# Shaping a minibinder for a flavin reductase-like protein

The target is a flavin reductase-like, FMN-binding protein from Actinomycetes. The site is a patch of beta strands and neighboring loops, with exposed hydrophobic side chains and an acidic edge.

Target sequence: MCGRWATGVAVVTGRDTDGSPLGMAVNSFTSLSLTPPLILFCPGLSSSTWPGIRATGRFAVNILGAEQAALAGAFARSGGPKFDGVELDSLPDGLPALRGAIARLVCDIEEIHPGGDHEIVVGRVTHTVQDERPPLLFYRGRTSPMTSS

Starting binder, 85 residues: SRSQERLIQAKLKVKYKVFRRTVERKGLDPSDPPSEEARFFYLAVFNVLDPDAAPDYSEETIRRVLRAFREGTGNPAALREILNS

Backbone model:
């Protein structure tokens, strides 16, 4: 339970206005508030993907498991066919999510702040799905008191 | 890098702004928040500054971090000095 909101690698997904899936890896995802449930991540201003997601005001955060480093790498690269061979689930509002992600957070954009060569995006979580597989994210240096093995 | 440090500082500023707003909406005093809210904010700050280390949970360290933000001195260098003291 605690430790699910670690800093680390996550994939932010959305849907372009033409219905095409969009996705980008972020290394800045973190929890911001539990009540209300808020998260924060920092897309780069040079991203070719973020503007499309930003325009819709909605996105999913896909927390990857420890065995999904290659998938994270695919979404960290500029260009190329990011979604080739990627299985997607459709979340309640048609928002795409990565099948097999260990947690999925559906978010509305709440605030956007300047961050130099990045923006700082505050998202309000409206829906979550989680499982118990180890995350790819940071908390490896210290385990949660509620987690063992 | 200077670019990375500026982003860290901006993230901390946003986290504090949201913390204040959240605490105030609960009818609580952000200058003297209950232990649960204080610890959550402290952990969020610690994770930005030193994500690989085990946090120090002493009440004194947490209070010093909160004071730094309250006084407008919650920059990354000052906070790291508090965490290393």
């Amino acid at each position: 339970m605690c430790g699910r909101w670690a800093t680390g690698v996550a994939v932010v997904t959305g849907r372009d206005t033409d219905g095409s899936p969009l996705g980008m890896a972020v290394n800045s995802f973190t929890s911001l508030s539990l009540t209300p449930p808020l998260i924060l991540f920092c897309p780069g201003l040079s991203s070719s993907t973020w503007p499309g997601i930003r325009a819709t005001g909605r996105f999913a955060v896909n927390i990857l498991g420890a065995e999904q480093a290659a998938l994270a790498g695919a979404f960290a690269r500029s260009g190329g066919p990011k979604f080739d061979g990627v299985e997607l689930d459709s979340l309640p509002d048609g928002l795409p999510a990565l099948r097999g992600a260990i947690a999925r957070l559906v978010c509305d954009i709440e605030e956007i702040h300047p961050g130099g060569d990045h923006e700082i995006v505050v998202g309000r979580v409206t829906h979550t799905v989680q499982d118990e597989r180890p995350p790819l994210l940071f908390y490896r240096g210290r385990t949660s008191p509620m987690t063992s093995s | 890098s200077r670019s990375q440090e500026r982003l860290i500082q901006a993230k901390l500023k946003v986290k504090y702004k949201v913390f204040r707003r959240t605490v105030e909406r609960k009818g609580l005093d952000p200058s003297d928040p209950p232990s649960e809210e204080a610890r959550f904010f402290y952990l969020a700050v610690f994770n930005v500054l030193d994500p690989d280390a085990a946090p120090d949970y002493s009440e004194e360290t947490i209070r010093r971090v909160l004071r730094a933000f309250r006084e407008g001195t919650g920059n990354p260098a000052a906070l790291r000095e508090i965490l290393n003291s």

The binder lays its first helix across target Leu32, Cys42, His113 and Ile120, while its second helix meets the stretch from target Leu32 to Leu34. All structures here are computed, and every effect on binding is a judgment of the predicted interface, with nothing measured. Each design modifies the baseline, meaning the best design so far. Residues belong to the binder unless marked as the target's.

## The first helix and the binder's loop

Computed against the starting binder, Val14Trp with Lys26Gln is strongly negative for binding. Both sit on the first helix, Val14 against target His113 and Ile120, and Lys26 against target Thr35. The changed binder cannot be placed reliably. Tryptophan may be too bulky for the valine's space, though the pairing leaves that unproven.

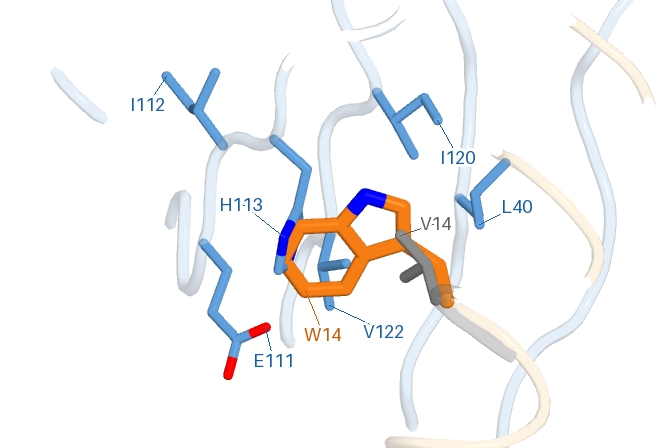
Val14Trp overlaid on the earlier pose near target His113 and Ile120, with the old side chain gray, the new one orange and target residues blue. These views use one predicted model apiece and draw its polar contacts as dashes; only those that persist from model to model count as bonds in the text.

Ala10Arg with Lys26Ala is flagged for a large predicted loss of affinity. Ala10, on the first helix, only grazes target Pro114, Gly115 and Ile120. Arginine brings a long, charged chain to that uncharged spot, while Ala26 shortens the side chain that reaches target Thr35. No dependable pose emerges, and the starting binder stays.

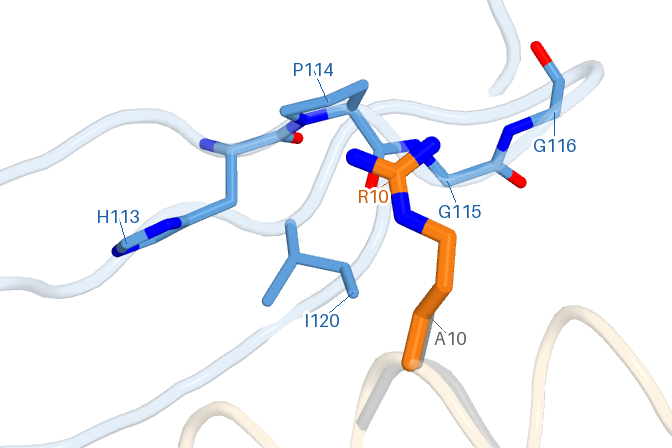
Ala10Arg overlaid on the earlier pose, beside target Pro114, Gly115 and Ile120.

The modelled effect of Lys11Met with Asp52Asn is favorable for binding. Lys11, on the first helix, lies against target Leu40, Cys42 and Ile120. Methionine keeps the target Cys42 and Ile120 contacts, plausibly sparing the cost of burying a charge. In the loop, Asn52 now brushes target Arg4, and a shift in pose brings Thr22 against target Pro36. Either change could be responsible, and both enter the baseline.

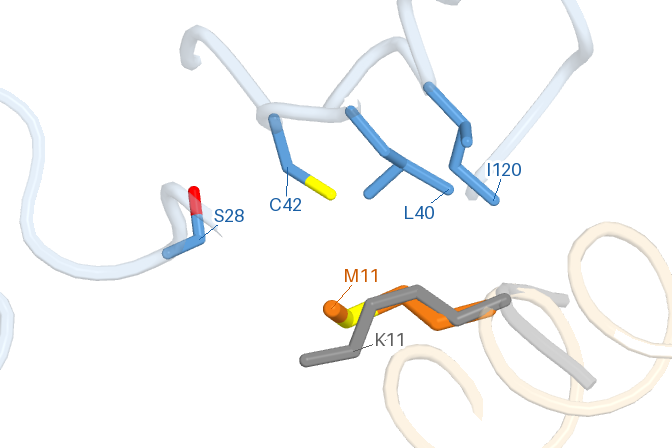
Lys11Met among target Ser28, Leu40, Cys42 and Ile120.

Leu7Trp with Tyr57Trp is predicted to destabilize the complex severely. Leu7, early in the first helix, nestles among target Cys42, Gly115, His118 and Ile120, while loop residue Tyr57 skims target Arg140. The design has no convincing placement, perhaps because tryptophan overfills the leucine's niche.

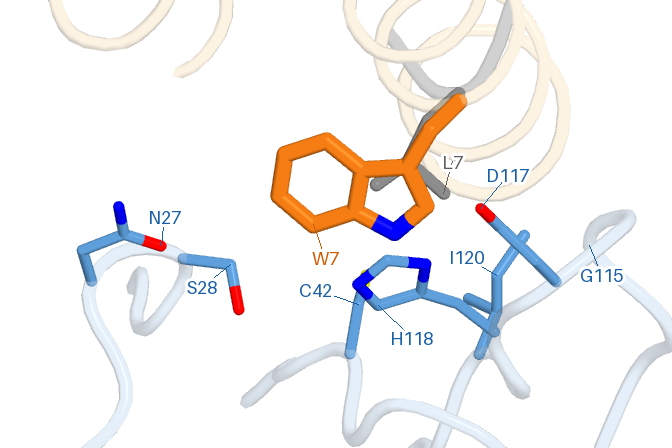
Leu7Trp with target Cys42, Gly115, His118 and Ile120.

Checked in silico, Met11His with Tyr57Phe looks like a major downgrade. Histidine puts a rigid, polar ring where flexible methionine meets target Cys42 and Ile120, and Phe57 drops a hydroxyl near target Arg140. The pose becomes uncertain, with the more central position 11 the likelier cause.

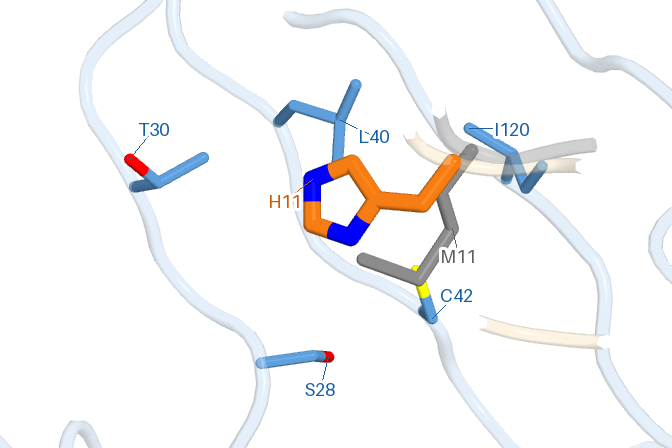
Met11His near target Leu40, Cys42 and Ile120.

Should Arg21Asp and Pro51Ile be adopted, the target is expected to be held far more weakly. Arg21, on the first helix, forms a salt bridge with target Glu111, and the loop backbone at Pro51 hydrogen-bonds to target Arg4. Aspartate would face a like charge and isoleucine could reshape the loop, but there is no trustworthy pose to confirm either idea.

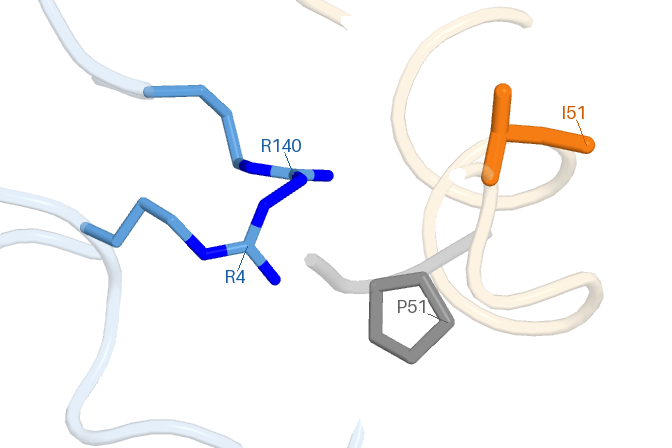
Pro51Ile overlaid on the earlier pose, with target Arg4 and Arg140.

Against the baseline, Lys26His with Tyr57Asn computes as roughly flat for binding. The pose shifts, position 26 leaves target Thr35, position 57 leaves target Arg140, and Thr22 parts from target Pro36. These peripheral contacts seem dispensable here. Neither change is kept.

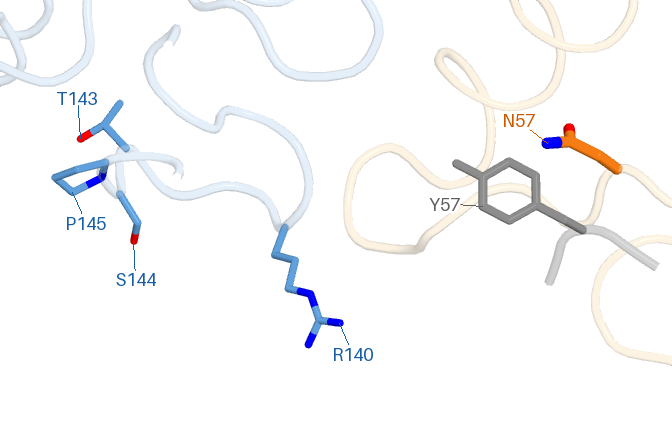
Tyr57Asn beside target Arg140, Thr143, Ser144 and Pro145.

## Along the target's strands

Arg21Pro with Phe46Tyr raises a flag for a steep drop in predicted affinity. Proline cannot form the salt bridge to target Glu111 and tends to break helices, while Phe46, on the second helix, has no consistent target contact to lose. That makes position 21 the more plausible reason no clear pose emerges.

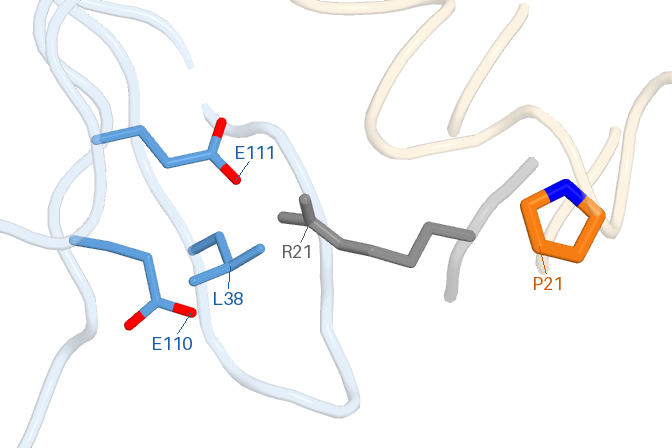
Arg21Pro overlaid on the earlier pose, near target Leu38, Glu110 and Glu111.

For Val18Met with Tyr57Asn, the computed effect on binding is highly unfavorable. Val18, on the first helix, rests against target Leu32, and the new design finds no reliable placement. Because Tyr57Asn was tolerated alongside Lys26His, suspicion falls on methionine being too long for this spot.

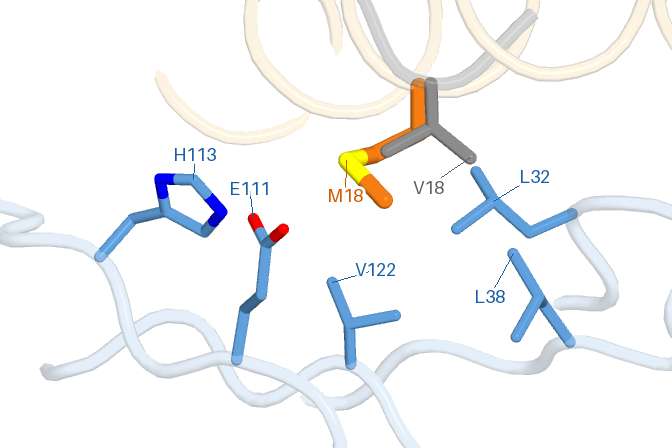
Val18Met with target Leu32, Leu38 and Val122.

Thr22Asn with Asp50Phe is predicted to stabilize the complex greatly. As the pose shifts, position 22 on the first helix trades its contact with target Pro36 for a hydrogen bond to target Ser33, a natural job for asparagine's amide. Loop position 50 makes no steady target contact before or after, so the contacts cannot explain any part it plays. Both changes join the baseline.

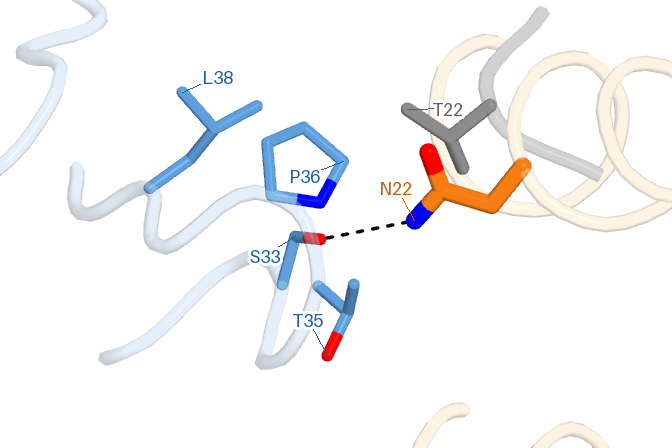
Thr22Asn beside target Ser33, Thr35, Pro36 and Leu38.

In silico, Ala10Ile with Leu43Tyr looks like a substantial downgrade. Alanine's glancing contact with target Pro114 and Ile120 becomes fuller packing against target Gly115 and Ile120. On the second helix, Tyr43 grazes target Tyr139, where leucine had no regular partner. The binder also moves, so the added bulk may be nudging it out of a better fit.

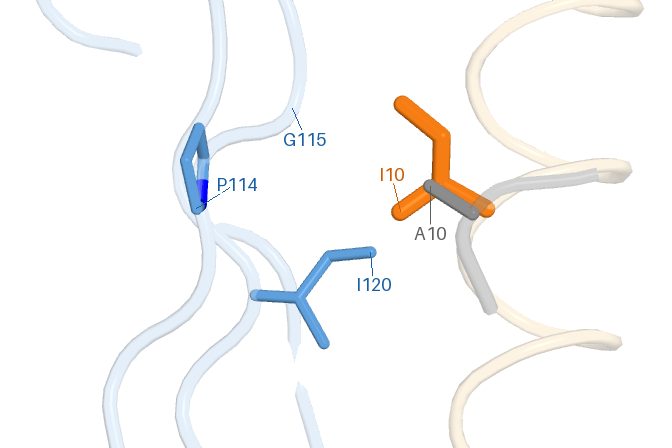
Ala10Ile next to target Pro114, Gly115 and Ile120.

With Ile8Leu and Val14Ile, the target is expected to be held about as tightly as before. Position 8, on the first helix, stays out of steady contact. Ile14 keeps target His113 and Ile120 while exchanging target Leu40 for Leu32, and the binder's Phe40 picks up target Ser31. An extra methyl group seems to fit without clear benefit, and the baseline stands.

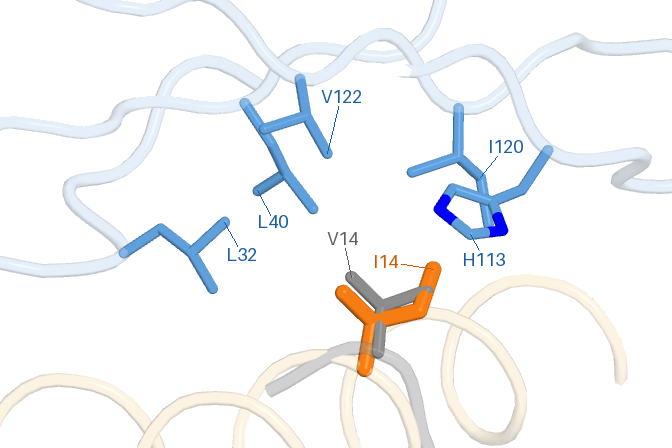
Val14Ile among target Leu32, Leu40, His113 and Ile120.

Computed against the baseline, Ile8Met with Arg21Met is sharply negative for binding. Ile8 has no lasting target contact, whereas Arg21 pairs with target Glu111. Methionine offers much of arginine's length without its charge, which may be why the binder can no longer be placed with confidence.

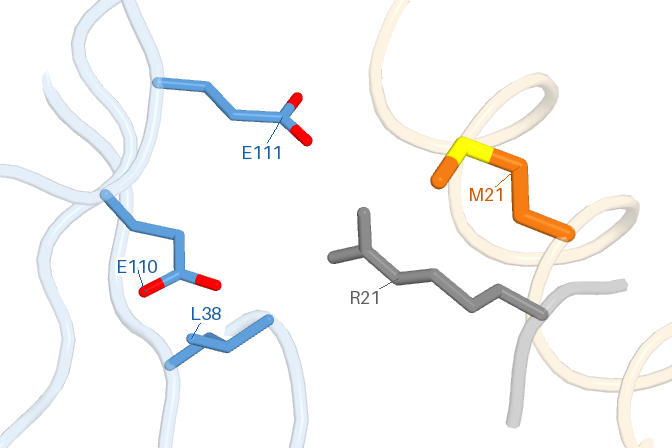
Arg21Met near target Leu38, Glu110 and Glu111.

## The second helix and the stretch around target Leu34

Ile8Val with Phe40Ala is flagged for a heavy loss of modelled affinity. The binder's Phe40, on the second helix, covers target Leu32, Ser33 and Leu34. Alanine holds none of them, and the pose shifts. Position 8 remains off the interface, so the missing ring is the likelier explanation.

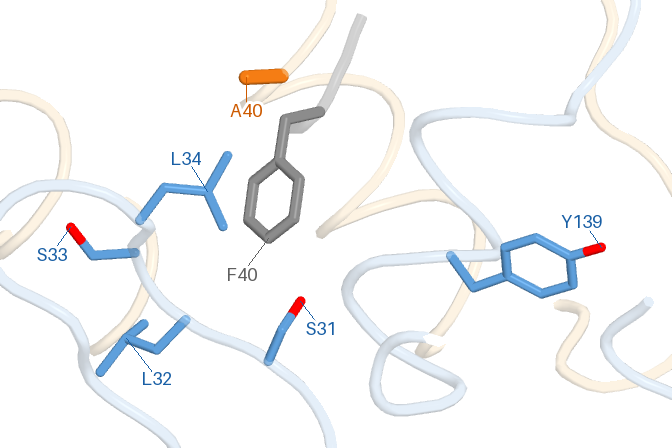
Phe40Ala beside target Leu32, Ser33 and Leu34.

The predicted effect of Arg25Glu with Phe40Gln is very unfavorable for binding. Position 25, late in the first helix, loses its faint touch on target Pro36, and Gln40 retains only target Leu34. The binder shifts, pulling Leu7 from target Gly115 and Met11 from target Ile120, so the disturbance reaches well beyond the changed positions.

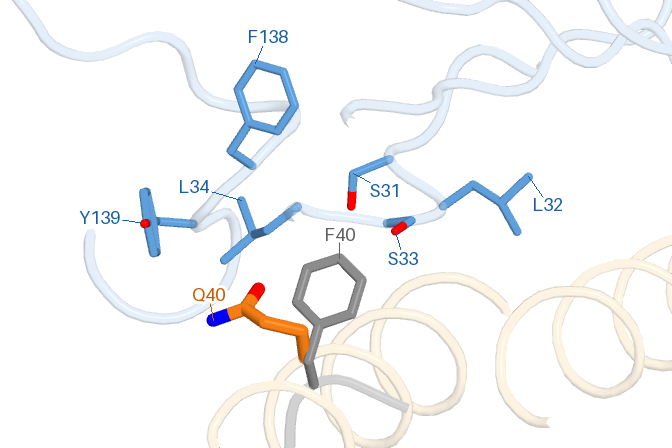
Phe40Gln with target Leu32, Ser33, Leu34 and Tyr139.

Arg21Ala with Phe40Leu strongly destabilizes the modelled complex. Alanine removes the charge that pairs with target Glu111, and leucine offers less surface than phenylalanine to target Leu32, Ser33 and Leu34. No credible pose remains, and the two effects cannot be separated.

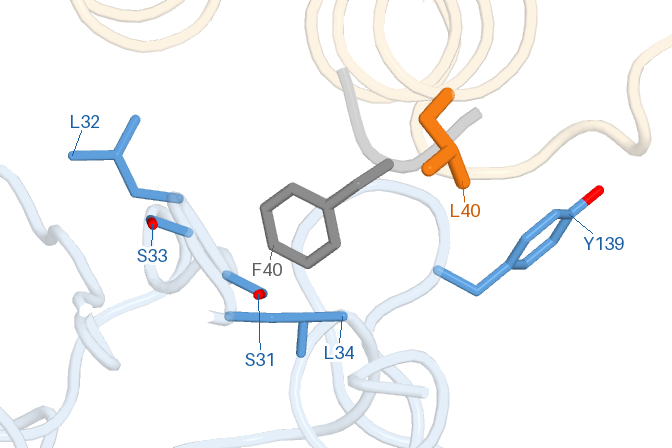
Phe40Leu near target Ser31, Leu32, Ser33 and Leu34.

Checked computationally, Lys15Ile with Phe40Gln looks like an upgrade. On the first helix, Ile15 gives up lysine's hydrogen bonds to target Thr30 and the target Ser31 backbone, but stays against target Leu32, a good hydrophobic match. Gln40 leaves target Leu32 and Ser33, keeps target Leu34 and hydrogen-bonds to its backbone.

In the shifted pose, Ala44 meets target Leu32, Asn47 hydrogen-bonds to target Thr30, and Lys26 bonds to the backbone of target Thr35. The same glutamine fared badly alongside Arg25Glu, so the accompanying change evidently matters. Both Ile15 and Gln40 enter the baseline.

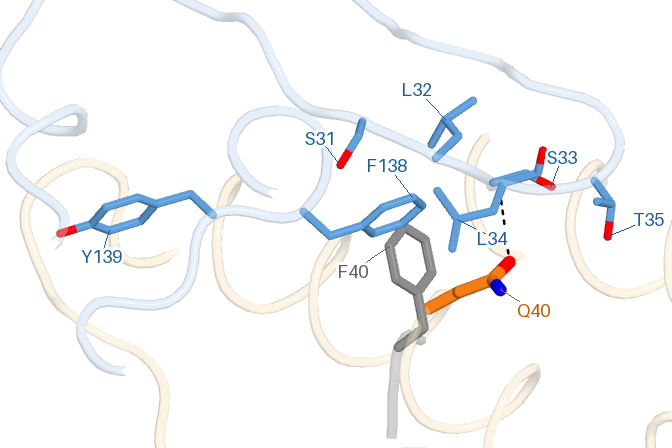
Phe40Gln with target Leu32, Ser33, Leu34 and Thr35.

## The patch around target Cys42 and Ile120

Should Leu7Phe and Asn22Gln be adopted, the predicted hold on the target becomes much weaker. Phe7 touches the same target residues as leucine. Asn22 now rests against target Pro36 in the baseline, and glutamine keeps that contact while adding a hydrogen bond to target Ser33. Ala44 loses target Leu32, but the contacts hardly explain so large a drop.

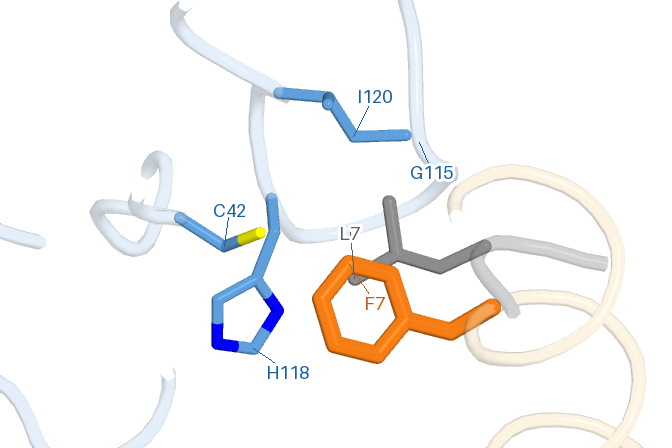
Leu7Phe among target Cys42, Gly115, His118 and Ile120.

Met11Phe with Gln40Ile computes as strongly negative for binding relative to the baseline. Phe11 adds target Ser28 and Leu40 to methionine's contacts, while Ile40 stays against target Leu34 without the backbone hydrogen bond. The pose shifts and Ala44 leaves target Leu32. The lost bond or the ring's bulk could be at fault, and neither change is kept.

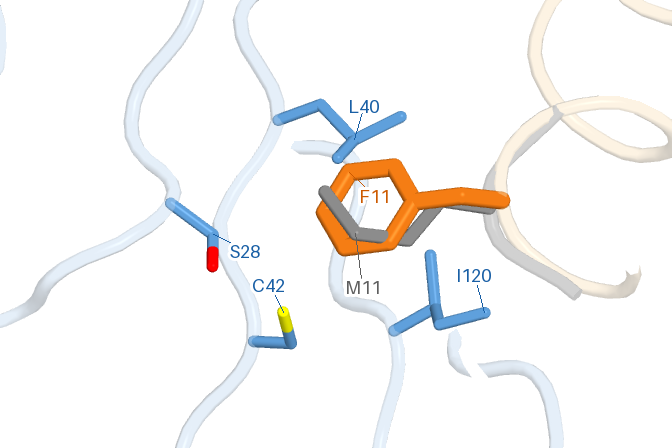
Met11Phe beside target Ser28, Leu40, Cys42 and Ile120.

## The whole interface

The best design overall carries Lys11Met, Lys15Ile, Thr22Asn, Phe40Gln, Asp50Phe and Asp52Asn. Its interface is modelled with confidence, and its predicted binding is far better than the starting binder's.

Final sequence: SRSQERLIQAMLKVIYKVFRRNVERKGLDPSDPPSEEARQFYLAVFNVLFPNAAPDYSEETIRRVLRAFREGTGNPAALREILNS

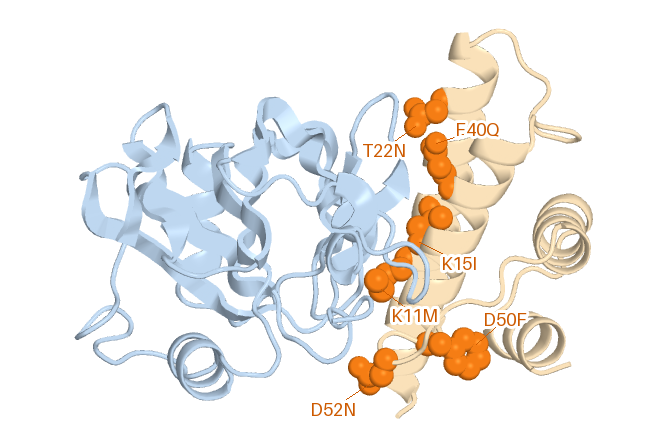
The whole final complex, with the target pale blue, the binder pale orange and side chains that differ from the start as orange spheres.

The predictions favor a first helix lined with moderately sized, nonaromatic hydrophobic side chains: Leu7 and Met11 against target Cys42 and Ile120, valine or isoleucine at 14 against target His113 and Ile120, and Ile15 and Val18 against target Leu32. Designs with rings at 7, 11 or 14, or larger residues at 10 or 18, all fare much worse, even where they add contacts.

Around that stripe, the predictions favor polar partners. Arg21 pairs with target Glu111, and every design that replaces it loses its pose. Asn22 lies against target Pro36, while Lys26 and Asn47 hydrogen-bond to target Thr35 and Thr30 respectively. Position 40 does best with either phenylalanine's broad packing or, alongside Ile15, glutamine's bond to the target Leu34 backbone, with Ala44 seated on target Leu32.

Because the changes come in pairs, these preferences remain inferences. Together they argue against crowding the hydrophobic stripe, removing the positive charge at 21, or leaving position 40 with neither a ring nor a hydrogen bond.